Tuning an antibody against a bacterial GIY-YIG protein

The target was a small bacterial protein containing a GIY-YIG domain. Its site combined a helical surface, rich in lysine and arginine, with neighboring strands that offered both backbone and aromatic side chains as partners.

Target sequence: MFHYVYVLESLKNSSLYVGLTKNLKTRLQEHNRGLNFSTKSHKPWRIVYCEAFLNGDDAVRRERYLKTNQGARLLKRMLKEYFYSKRLKN

Starting antibody Fv: VH: QVQLVQSGAEVKKPGASVKVSCKAFGYTFTGYEIHWVRQAPGQGLEWVGWIDPNSGDTNYAQKFQGRVTMTRDTSISTAYMELSRLRSDDTAVYYCARLLVLYWPGDDGAYWGQGTMVTVSS VL: DIQMTQSPSSVSASVGDRVTIACRASQSVANFLNWYQQRPGKAPQLLIYAASNLQSGVPSRFSGSGSGTDFTLTINSLQPEDFATYYCQQDWDDNVTFGGGTKLEIK

The predicted pose of the binder on its target:
């Protein structure tokens, strides 16, 4: 059983959200149904990145890091081609 | 609510150094970079660099490399910018700012200090 | 460094006019382009983020468009409080850069 640290991108305004869950499908559905206060106003969302951790404390530490500016710069490097190409898909 | 409060105006002679402080309120200081941006009278905005308060790592604009040092004290949530070997063309308002790196829901603001006037004159 | 070129450097306009300000990047910044308004004696304030999204509290007469290298800020039906200097800024790169600014003056 894995703990997933995931990154969503809003299809409405391109904002990003970092979360942690054991069930990606259910959690994404909750976001897109407007059941999360932080994400409801910018739905719909899609998953653009995830990492899996067996240990929950490792996942929590990673989620915290990805919410910092330093984590944000890492995300830009990891998803560089995605960010450059997203205009072609939308 | 996020707020950045800077130290007061400075008057310096050429060749001296100046150290400007920026105290952060209302957020986790170590999670966000502090940027420094200056504006000479009647001129545009010029980025000086940023500091990562967690690691102390810095990234300086090439123009200021060798003359600027950015530091921080995490125990008092304060960032510092020191500019050495001052010249008259360093006369400017110096801002600290928490700028956007990515776009997050509920935390989408850019926040600027009130600015610190540094005047360099003989 | 990514160079940001704004045009025009200044514009004279009347209340009620529509004004368009251009910003060009020397290389693609995707949609990582912000617009700021700066009134005399004040710090800049964020208007538009991610090329086209209005910051909270910004009037709907402001709009942003573009992606990649070419971006536009449009102000519809100018108001007296809109007479200020406007800056574009890219936040794609680790090295932040600003455009040279566009001063909007009352005619």
């Amino acid at each position: 059983m894995f703990h997933y640290v995931y990154v969503l991108e809003s299809l409405k305004n391109s904002s990003l959200y970092v979360g942690l869950t054991k069930n990606l499908k259910t959690r994404l559905q909750e976001h897109n149904r407007g059941l999360n206060f932080s994400t409801k106003s910018h739905k719909p969302w899609r998953i653009v990145y995830c990492e899996a951790f067996l240990n929950g404390d490792d996942a929590v530490r990673r989620e915290r890091y990805l919410k910092t500016n330093q984590g944000a710069r890492l995300l830009k490097r990891m998803l560089k081609e995605y960010f450059y190409s997203k205009r072609l898909k939308n | 609510q996020v707020q950045l409060v800077q130290s007061g105006a400075e008057v310096k002679k050429p060749g001296a150094s100046v150290k400007v402080s920026c105290k952060a309120f209302g957020y986790t200081f170590t999670g966000y970079e502090i940027h420094w941006v200056r504006q000479a009278p009647g001129q545009g905005l010029e980025w000086v660099g940023w500091i990562d308060p967690n690691s102390g790592d810095t990234n300086y604009a090439q123009k200021f490399q060798g003359r600027v040092t950015m530091t921080r004290d995490t125990s008092i949530s304060t960032a510092y910018m020191e500019l050495s070997r001052l010249r008259s063309d360093d006369t400017a308002v110096y801002y600290c700012a928490r700028l956007l790196v990515l776009y997050w829901p509920g935390d989408d603001g850019a926040y600027w200090g009130q600015g610190t006037m540094v005047t360099v004159s003989s | 460094d990514i160079q940001m070129t704004q045009s025009p450097s200044s514009v004279s306009a009347s209340v009620g006019d529509r004004v368009t300000i251009a910003c060009r990047a020397s290389q693609s910044v995707a949609n990582f382009l912000n617009w700021y308004q700066q009134r005399p004696g004040k710090a800049p304030q964020l208007l538009i983020y991610a090329a086209s999204n209005l910051q909270s509290g910004v009037p709907s007469r402001f709009s942003g468009s573009g992606s990649g290298t070419d971006f536009t800020l449009t102000i519809n039906s100018l108001q007296p409080e809109d007479f200020a200097t406007y800056y574009c800024q890219q936040d794609w790169d680790d090295n932040v850069t600003f455009g040279g600014g566009t001063k909007l003056e009352i005619k």

All structures and effects on binding described here were computed, and none has been tested by experiment. Numbering runs sequentially along each chain, and residues without a heavy-chain or light-chain label belong to the target.

At the start, CDR-H3 reached from the target's helical residues A72 and K76 to the strand around L16. Heavy-chain E33 formed a salt bridge with R73, and light-chain aromatics rested against F83. Each trial was compared with the reference, the best design up to that point.

Trial 1, heavy-chain Y103K in CDR-H3, scored below the reference. Lysine preserved the backbone hydrogen bond to L16 but lost the tyrosine's packing against S15, suggesting that the ring contributed something beyond holding the backbone in place.

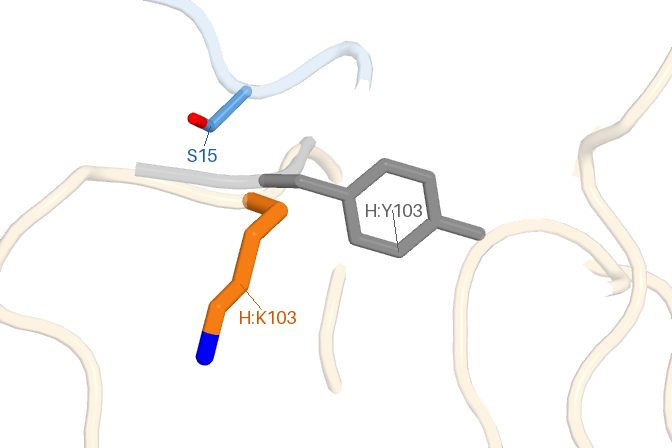
Heavy-chain Y103K beside S15, with the old side chain gray, the new one orange and the target blue. Dashes in these pictures mark polar contacts in a single prediction; the discussion ignores those that don't recur across predictions.

Trial 2 combined heavy-chain W50M + light-chain F32N and scored far below the reference. The CDR-H2 tryptophan had lain against R73, and the CDR-L1 phenylalanine against K76 and F83. Aromatic faces suit long, positively charged side chains, and without these rings the complex could not be modeled reliably. Either loss might have been responsible.

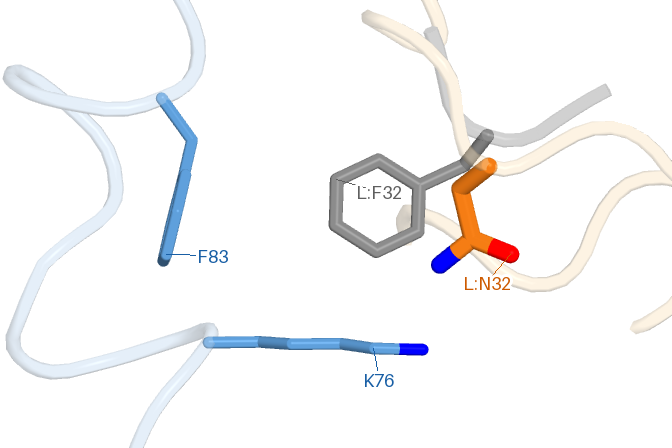
Light-chain F32N with target K76 and F83.

Light-chain S28T + W92L, in trial 3, scored below the reference. The CDR-L1 threonine made fuller contact with Y84, and new salt bridges appeared nearby. However, the CDR-L3 leucine gave up the tryptophan's packing on K80 and F83 and its hydrogen bond to Y84, which may have outweighed those gains.

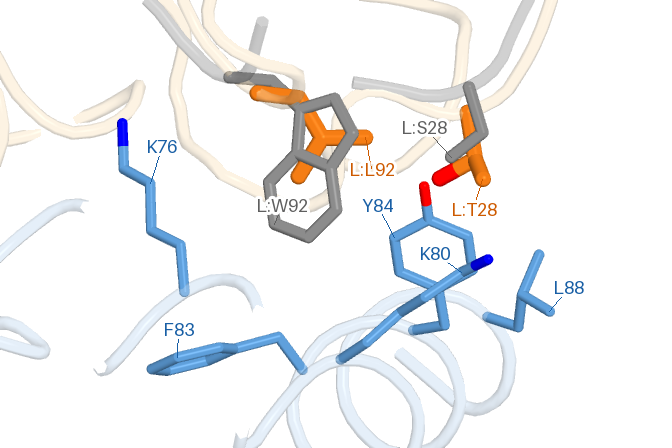
Light-chain S28T + W92L near target K80, F83 and Y84.

In trial 4, heavy-chain G106D + light-chain D94K scored above the reference, and both were kept. The CDR-H3 aspartate hydrogen-bonded to S38 in a target loop, where glycine had made no lasting contact. The CDR-L3 lysine traded a salt bridge with R73 for simple packing. The new hydrogen bond seemed the likelier benefit, though neither substitution was tried alone.

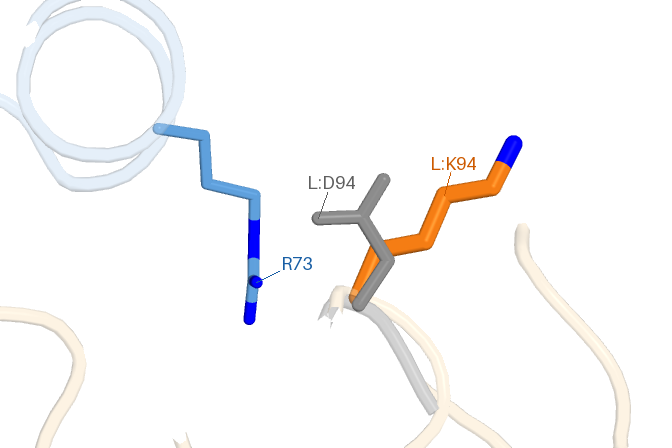
Light-chain D94K beside target R73.

Trial 5, heavy-chain W104K in CDR-H3, scored about level with the reference and was not kept. Tryptophan had packed against L16 and V18, whereas lysine only grazed the surface, and the hydrogen bond to S38 also disappeared. The contacts did not explain why these losses cost so little.

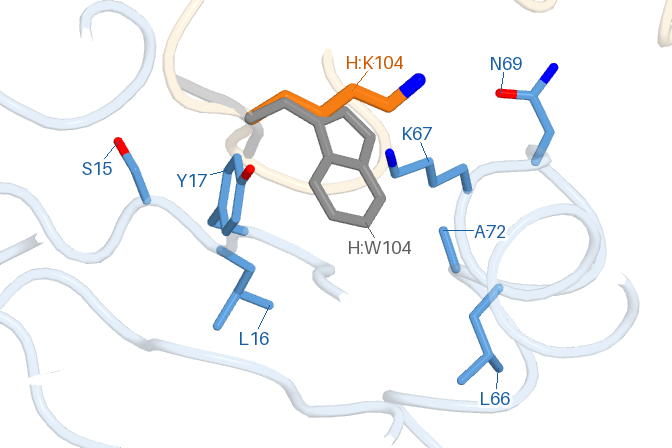
Heavy-chain W104K near target S15, L16, K67 and N69.

With heavy-chain L102V + light-chain W92D, trial 6 scored above the reference and replaced it. The smaller CDR-H3 valine still met L16, A72 and K76, though no longer L75. In CDR-L3, broad tryptophan packing gave way to hydrogen bonds with R73 and K76 involving backbone atoms. An acid may have suited this basic patch better than the leucine tried earlier, but its share of the gain was not isolated.

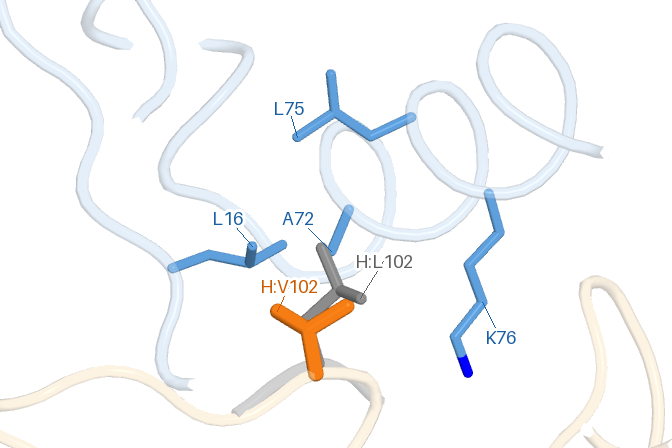
Heavy-chain L102V among target L16, A72, L75 and K76.

Trial 7 introduced heavy-chain V101L + light-chain K94Q, which scored far below the reference. The CDR-H3 leucine kept valine's contacts with N69, A72, R73 and K76, while the CDR-L3 glutamine, like lysine, only brushed the target. Heavy-chain E33 and W50 both lost hold of Q70, so the longer leucine may have nudged its neighbors off the helix.

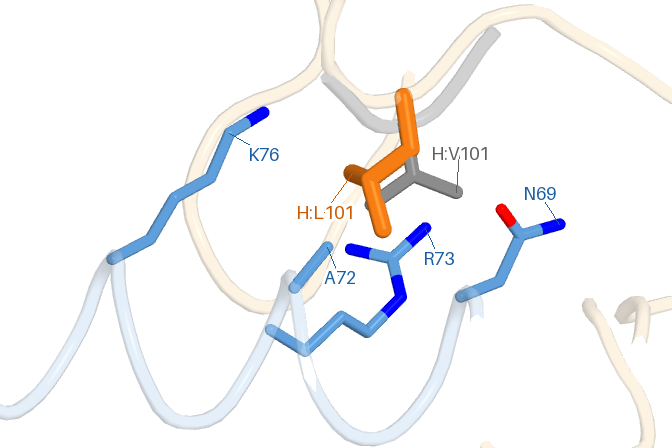
Heavy-chain V101L with target N69, A72, R73 and K76.

Light-chain F32Y, the sole substitution in trial 8, scored far below the reference. The ring stayed against K76 and Y84 but lost F83, and light-chain N53 lost its hydrogen bond to the N13 backbone. This spot apparently had little tolerance for the added size and polarity of a hydroxyl.

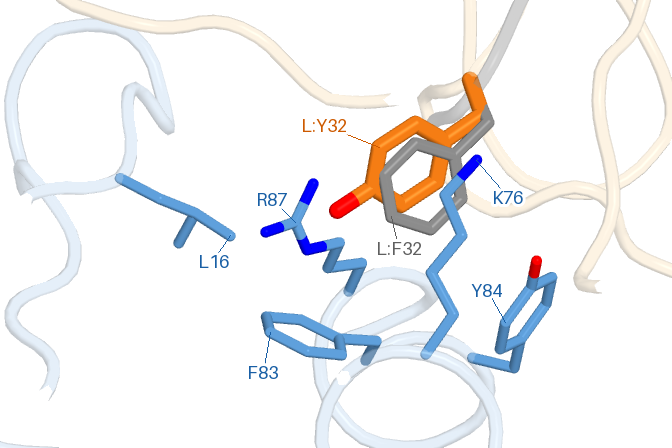
Light-chain F32Y near target K76, F83 and Y84.

In trial 9, heavy-chain L99N in CDR-H3 scored far below the reference. Leucine had only skimmed N69, and asparagine made no consistent target contact. Yet heavy-chain G31, Y32 and V101 all lost contacts with N69, suggesting that the leucine had supported the surrounding loops.

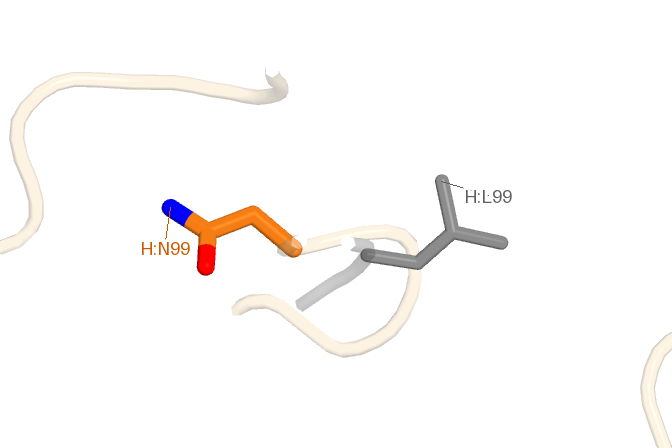
Heavy-chain L99N, with the old binder overlaid on the new pose and no target residue close enough to draw.

Heavy-chain G31D + Y32R in CDR-H1 scored about the same as the reference in trial 10 and was set aside. The contacts with N69 survived, while aspartate added a salt bridge to R64 and packing on T68, and arginine hydrogen-bonded to the K67 backbone. Such polar contacts may only have repaid the cost of shedding water.

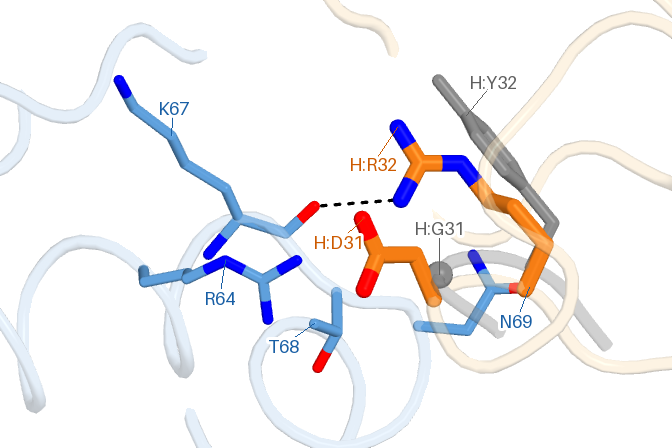
Heavy-chain G31D + Y32R with target R64, K67, T68 and N69.

Trial 11 paired heavy-chain E33R + light-chain A30V and scored far below the reference. No dependable bound arrangement emerged. The CDR-H1 glutamate had engaged N69, Q70 and R73, while the CDR-L1 alanine had touched Y84. Placing a positive charge opposite R73 was the likelier problem, although the bulkier valine could have contributed.

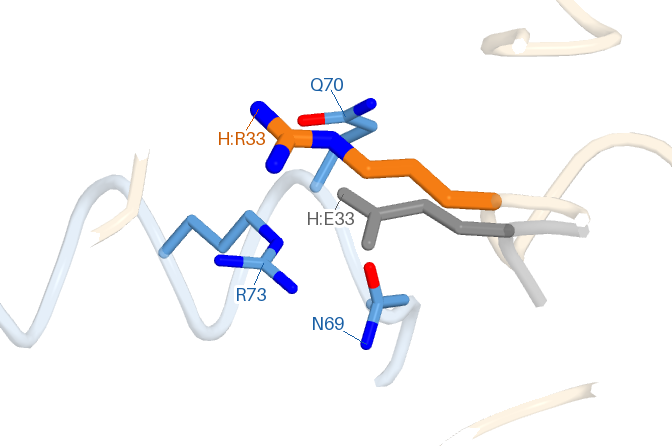
Heavy-chain E33R with target N69, Q70 and R73.

Heavy-chain P105T in CDR-H3 scored above the reference in trial 12 and was carried forward. Proline had rested on S38 and W45. Threonine retained W45, packed against Y17, and hydrogen-bonded to H42 and, backbone to backbone, to L16. Unlike proline, it has a backbone NH to donate, which plausibly helped the loop pair with the target strand.

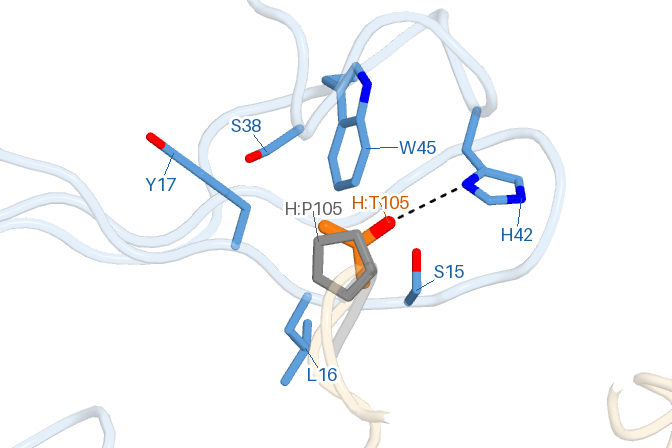
Heavy-chain P105T near target L16, Y17, H42 and W45.

Trial 13, light-chain N31E in CDR-L1, scored below the reference. Where asparagine had made only glancing contact, glutamate hydrogen-bonded to S14 and formed a salt bridge with K89. Heavy-chain T105 lost its bond to H42, but overall the contacts offered no clear explanation.

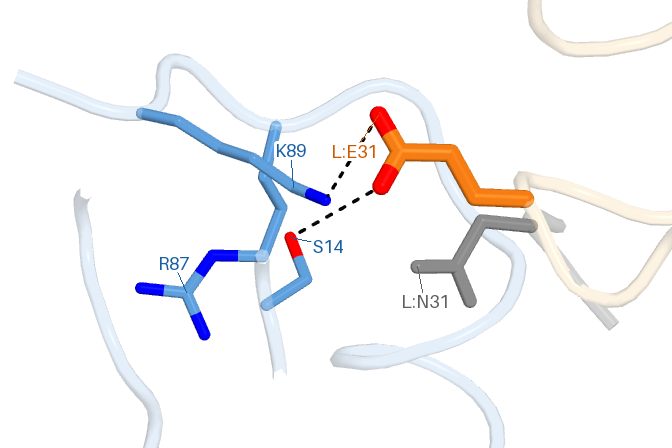
Light-chain N31E with target S14, R87 and K89.

For trial 14, heavy-chain D52I + light-chain D93Q scored far below the reference. The CDR-H2 isoleucine still touched Q70, and the CDR-L3 glutamine extended its contacts from R77 to R73, K76, K80 and Y84. However, heavy-chain E33 and W50 again lost Q70. That disruption, or the removal of acids facing a basic surface, could have explained the drop.

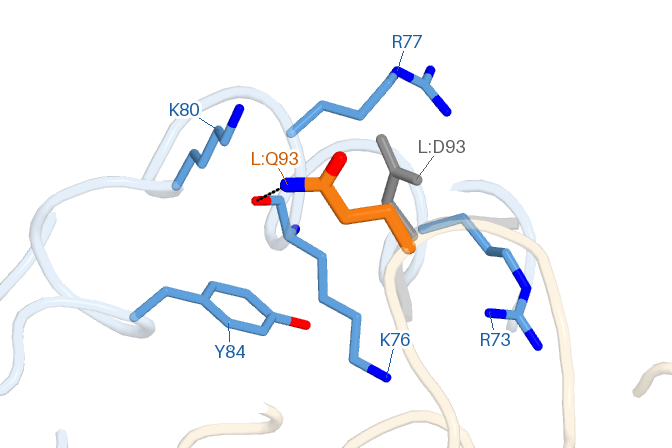
Light-chain D93Q among target R73, K76, R77, K80 and Y84.

Trial 15, heavy-chain T105V + light-chain Y49I, scored above the reference and took its place. Valine, similar in shape to threonine but nonpolar, kept the backbone bond to L16 and packed against S15, Y17, H42 and W45, so the hydroxyl appeared dispensable. The framework isoleucine lost tyrosine's faint contact with N13, while heavy-chain Y103 gained a hydrogen bond to N13 and packing on S15. Either substitution could have helped.

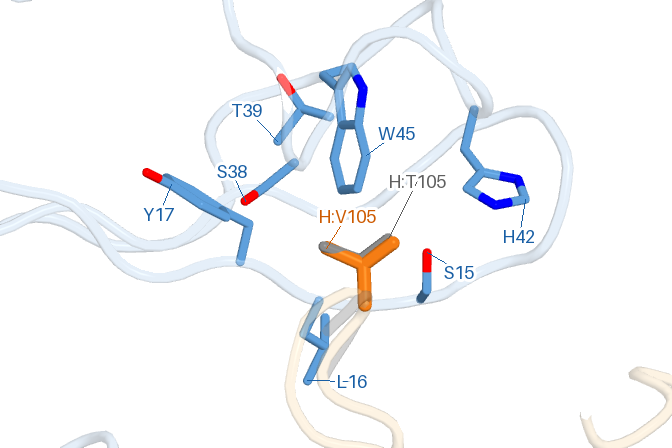
Heavy-chain T105V near target S15, Y17, H42 and W45.

Trial 16 restored two starting residues with heavy-chain V102L + V105P and scored below the reference. Leucine regained L75, but proline lost the backbone bond to L16 and sat only loosely against the aromatic patch. This agreed with trial 12, where replacing that proline alone had helped.

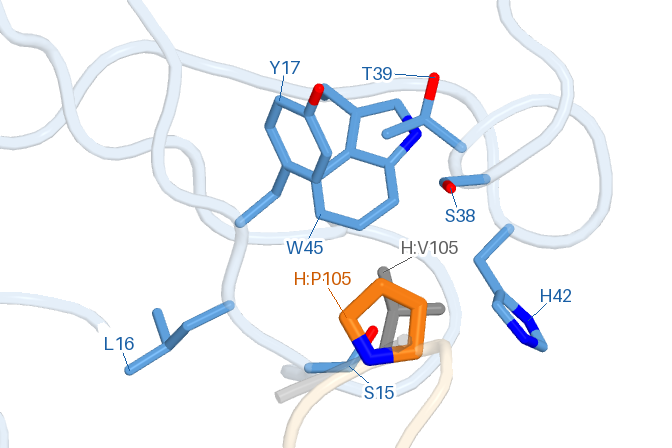
Heavy-chain V105P near target L16, Y17, H42 and W45.

In trial 17, heavy-chain V102Q + V105Y scored far below the reference. The polar glutamine stayed beside hydrophobic L16 and A72 but lost K76. Tyrosine kept the L16 backbone bond and Y17 contact, but met S38 in place of S15, H42 and W45. Both positions may have preferred compact side chains, though their effects were not separated.

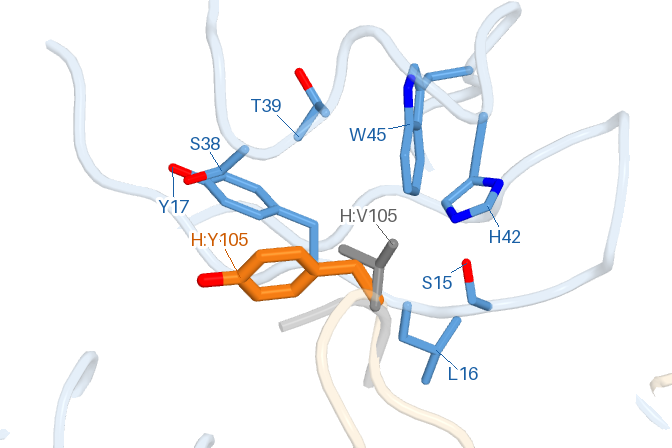
Heavy-chain V105Y near target Y17, S38, H42 and W45.

The best design came from trial 15 and scored far above the start, with a confidently predicted interface. It carried heavy-chain L102V + P105V + G106D and light-chain Y49I + W92D + D94K.

Final sequence: VH: QVQLVQSGAEVKKPGASVKVSCKAFGYTFTGYEIHWVRQAPGQGLEWVGWIDPNSGDTNYAQKFQGRVTMTRDTSISTAYMELSRLRSDDTAVYYCARLLVVYWVDDDGAYWGQGTMVTVSS VL: DIQMTQSPSSVSASVGDRVTIACRASQSVANFLNWYQQRPGKAPQLLIIAASNLQSGVPSRFSGSGSGTDFTLTINSLQPEDFATYYCQQDDDKNVTFGGGTKLEIK

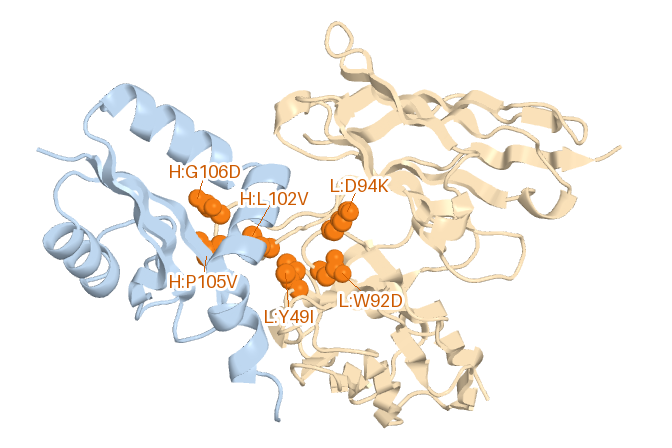
The final complex, with the target pale blue, the binder pale orange and side chains that differ from the start as orange spheres.

Along the target strand, the predictions favored a CDR-H3 that paired its backbone with L16 through heavy-chain positions 103 and 105. Tyrosine suited the first, and a compact, beta-branched residue suited the second, against Y17 and W45. The best design also placed valines at heavy-chain 101 and 102 against the helix, with heavy-chain L99 as likely support and heavy-chain D106 forming a salt bridge to K67.

On the basic helical surface, the predictions favored acids and aromatic rings: heavy-chain E33 and W50 around Q70 and R73, light-chain D91 and D92 at R73 and K76, and light-chain F32 against K76, F83 and Y84. They argued against proline at heavy-chain 105, asparagine at heavy-chain 99 and tyrosine at light-chain 32. Paired substitutions also cautioned against reversing the charge of heavy-chain E33 or enlarging the CDR-H3 valines. Extra salt bridges did not reliably improve predicted binding, while designs that lost contacts with N69 or Q70 scored far below the reference.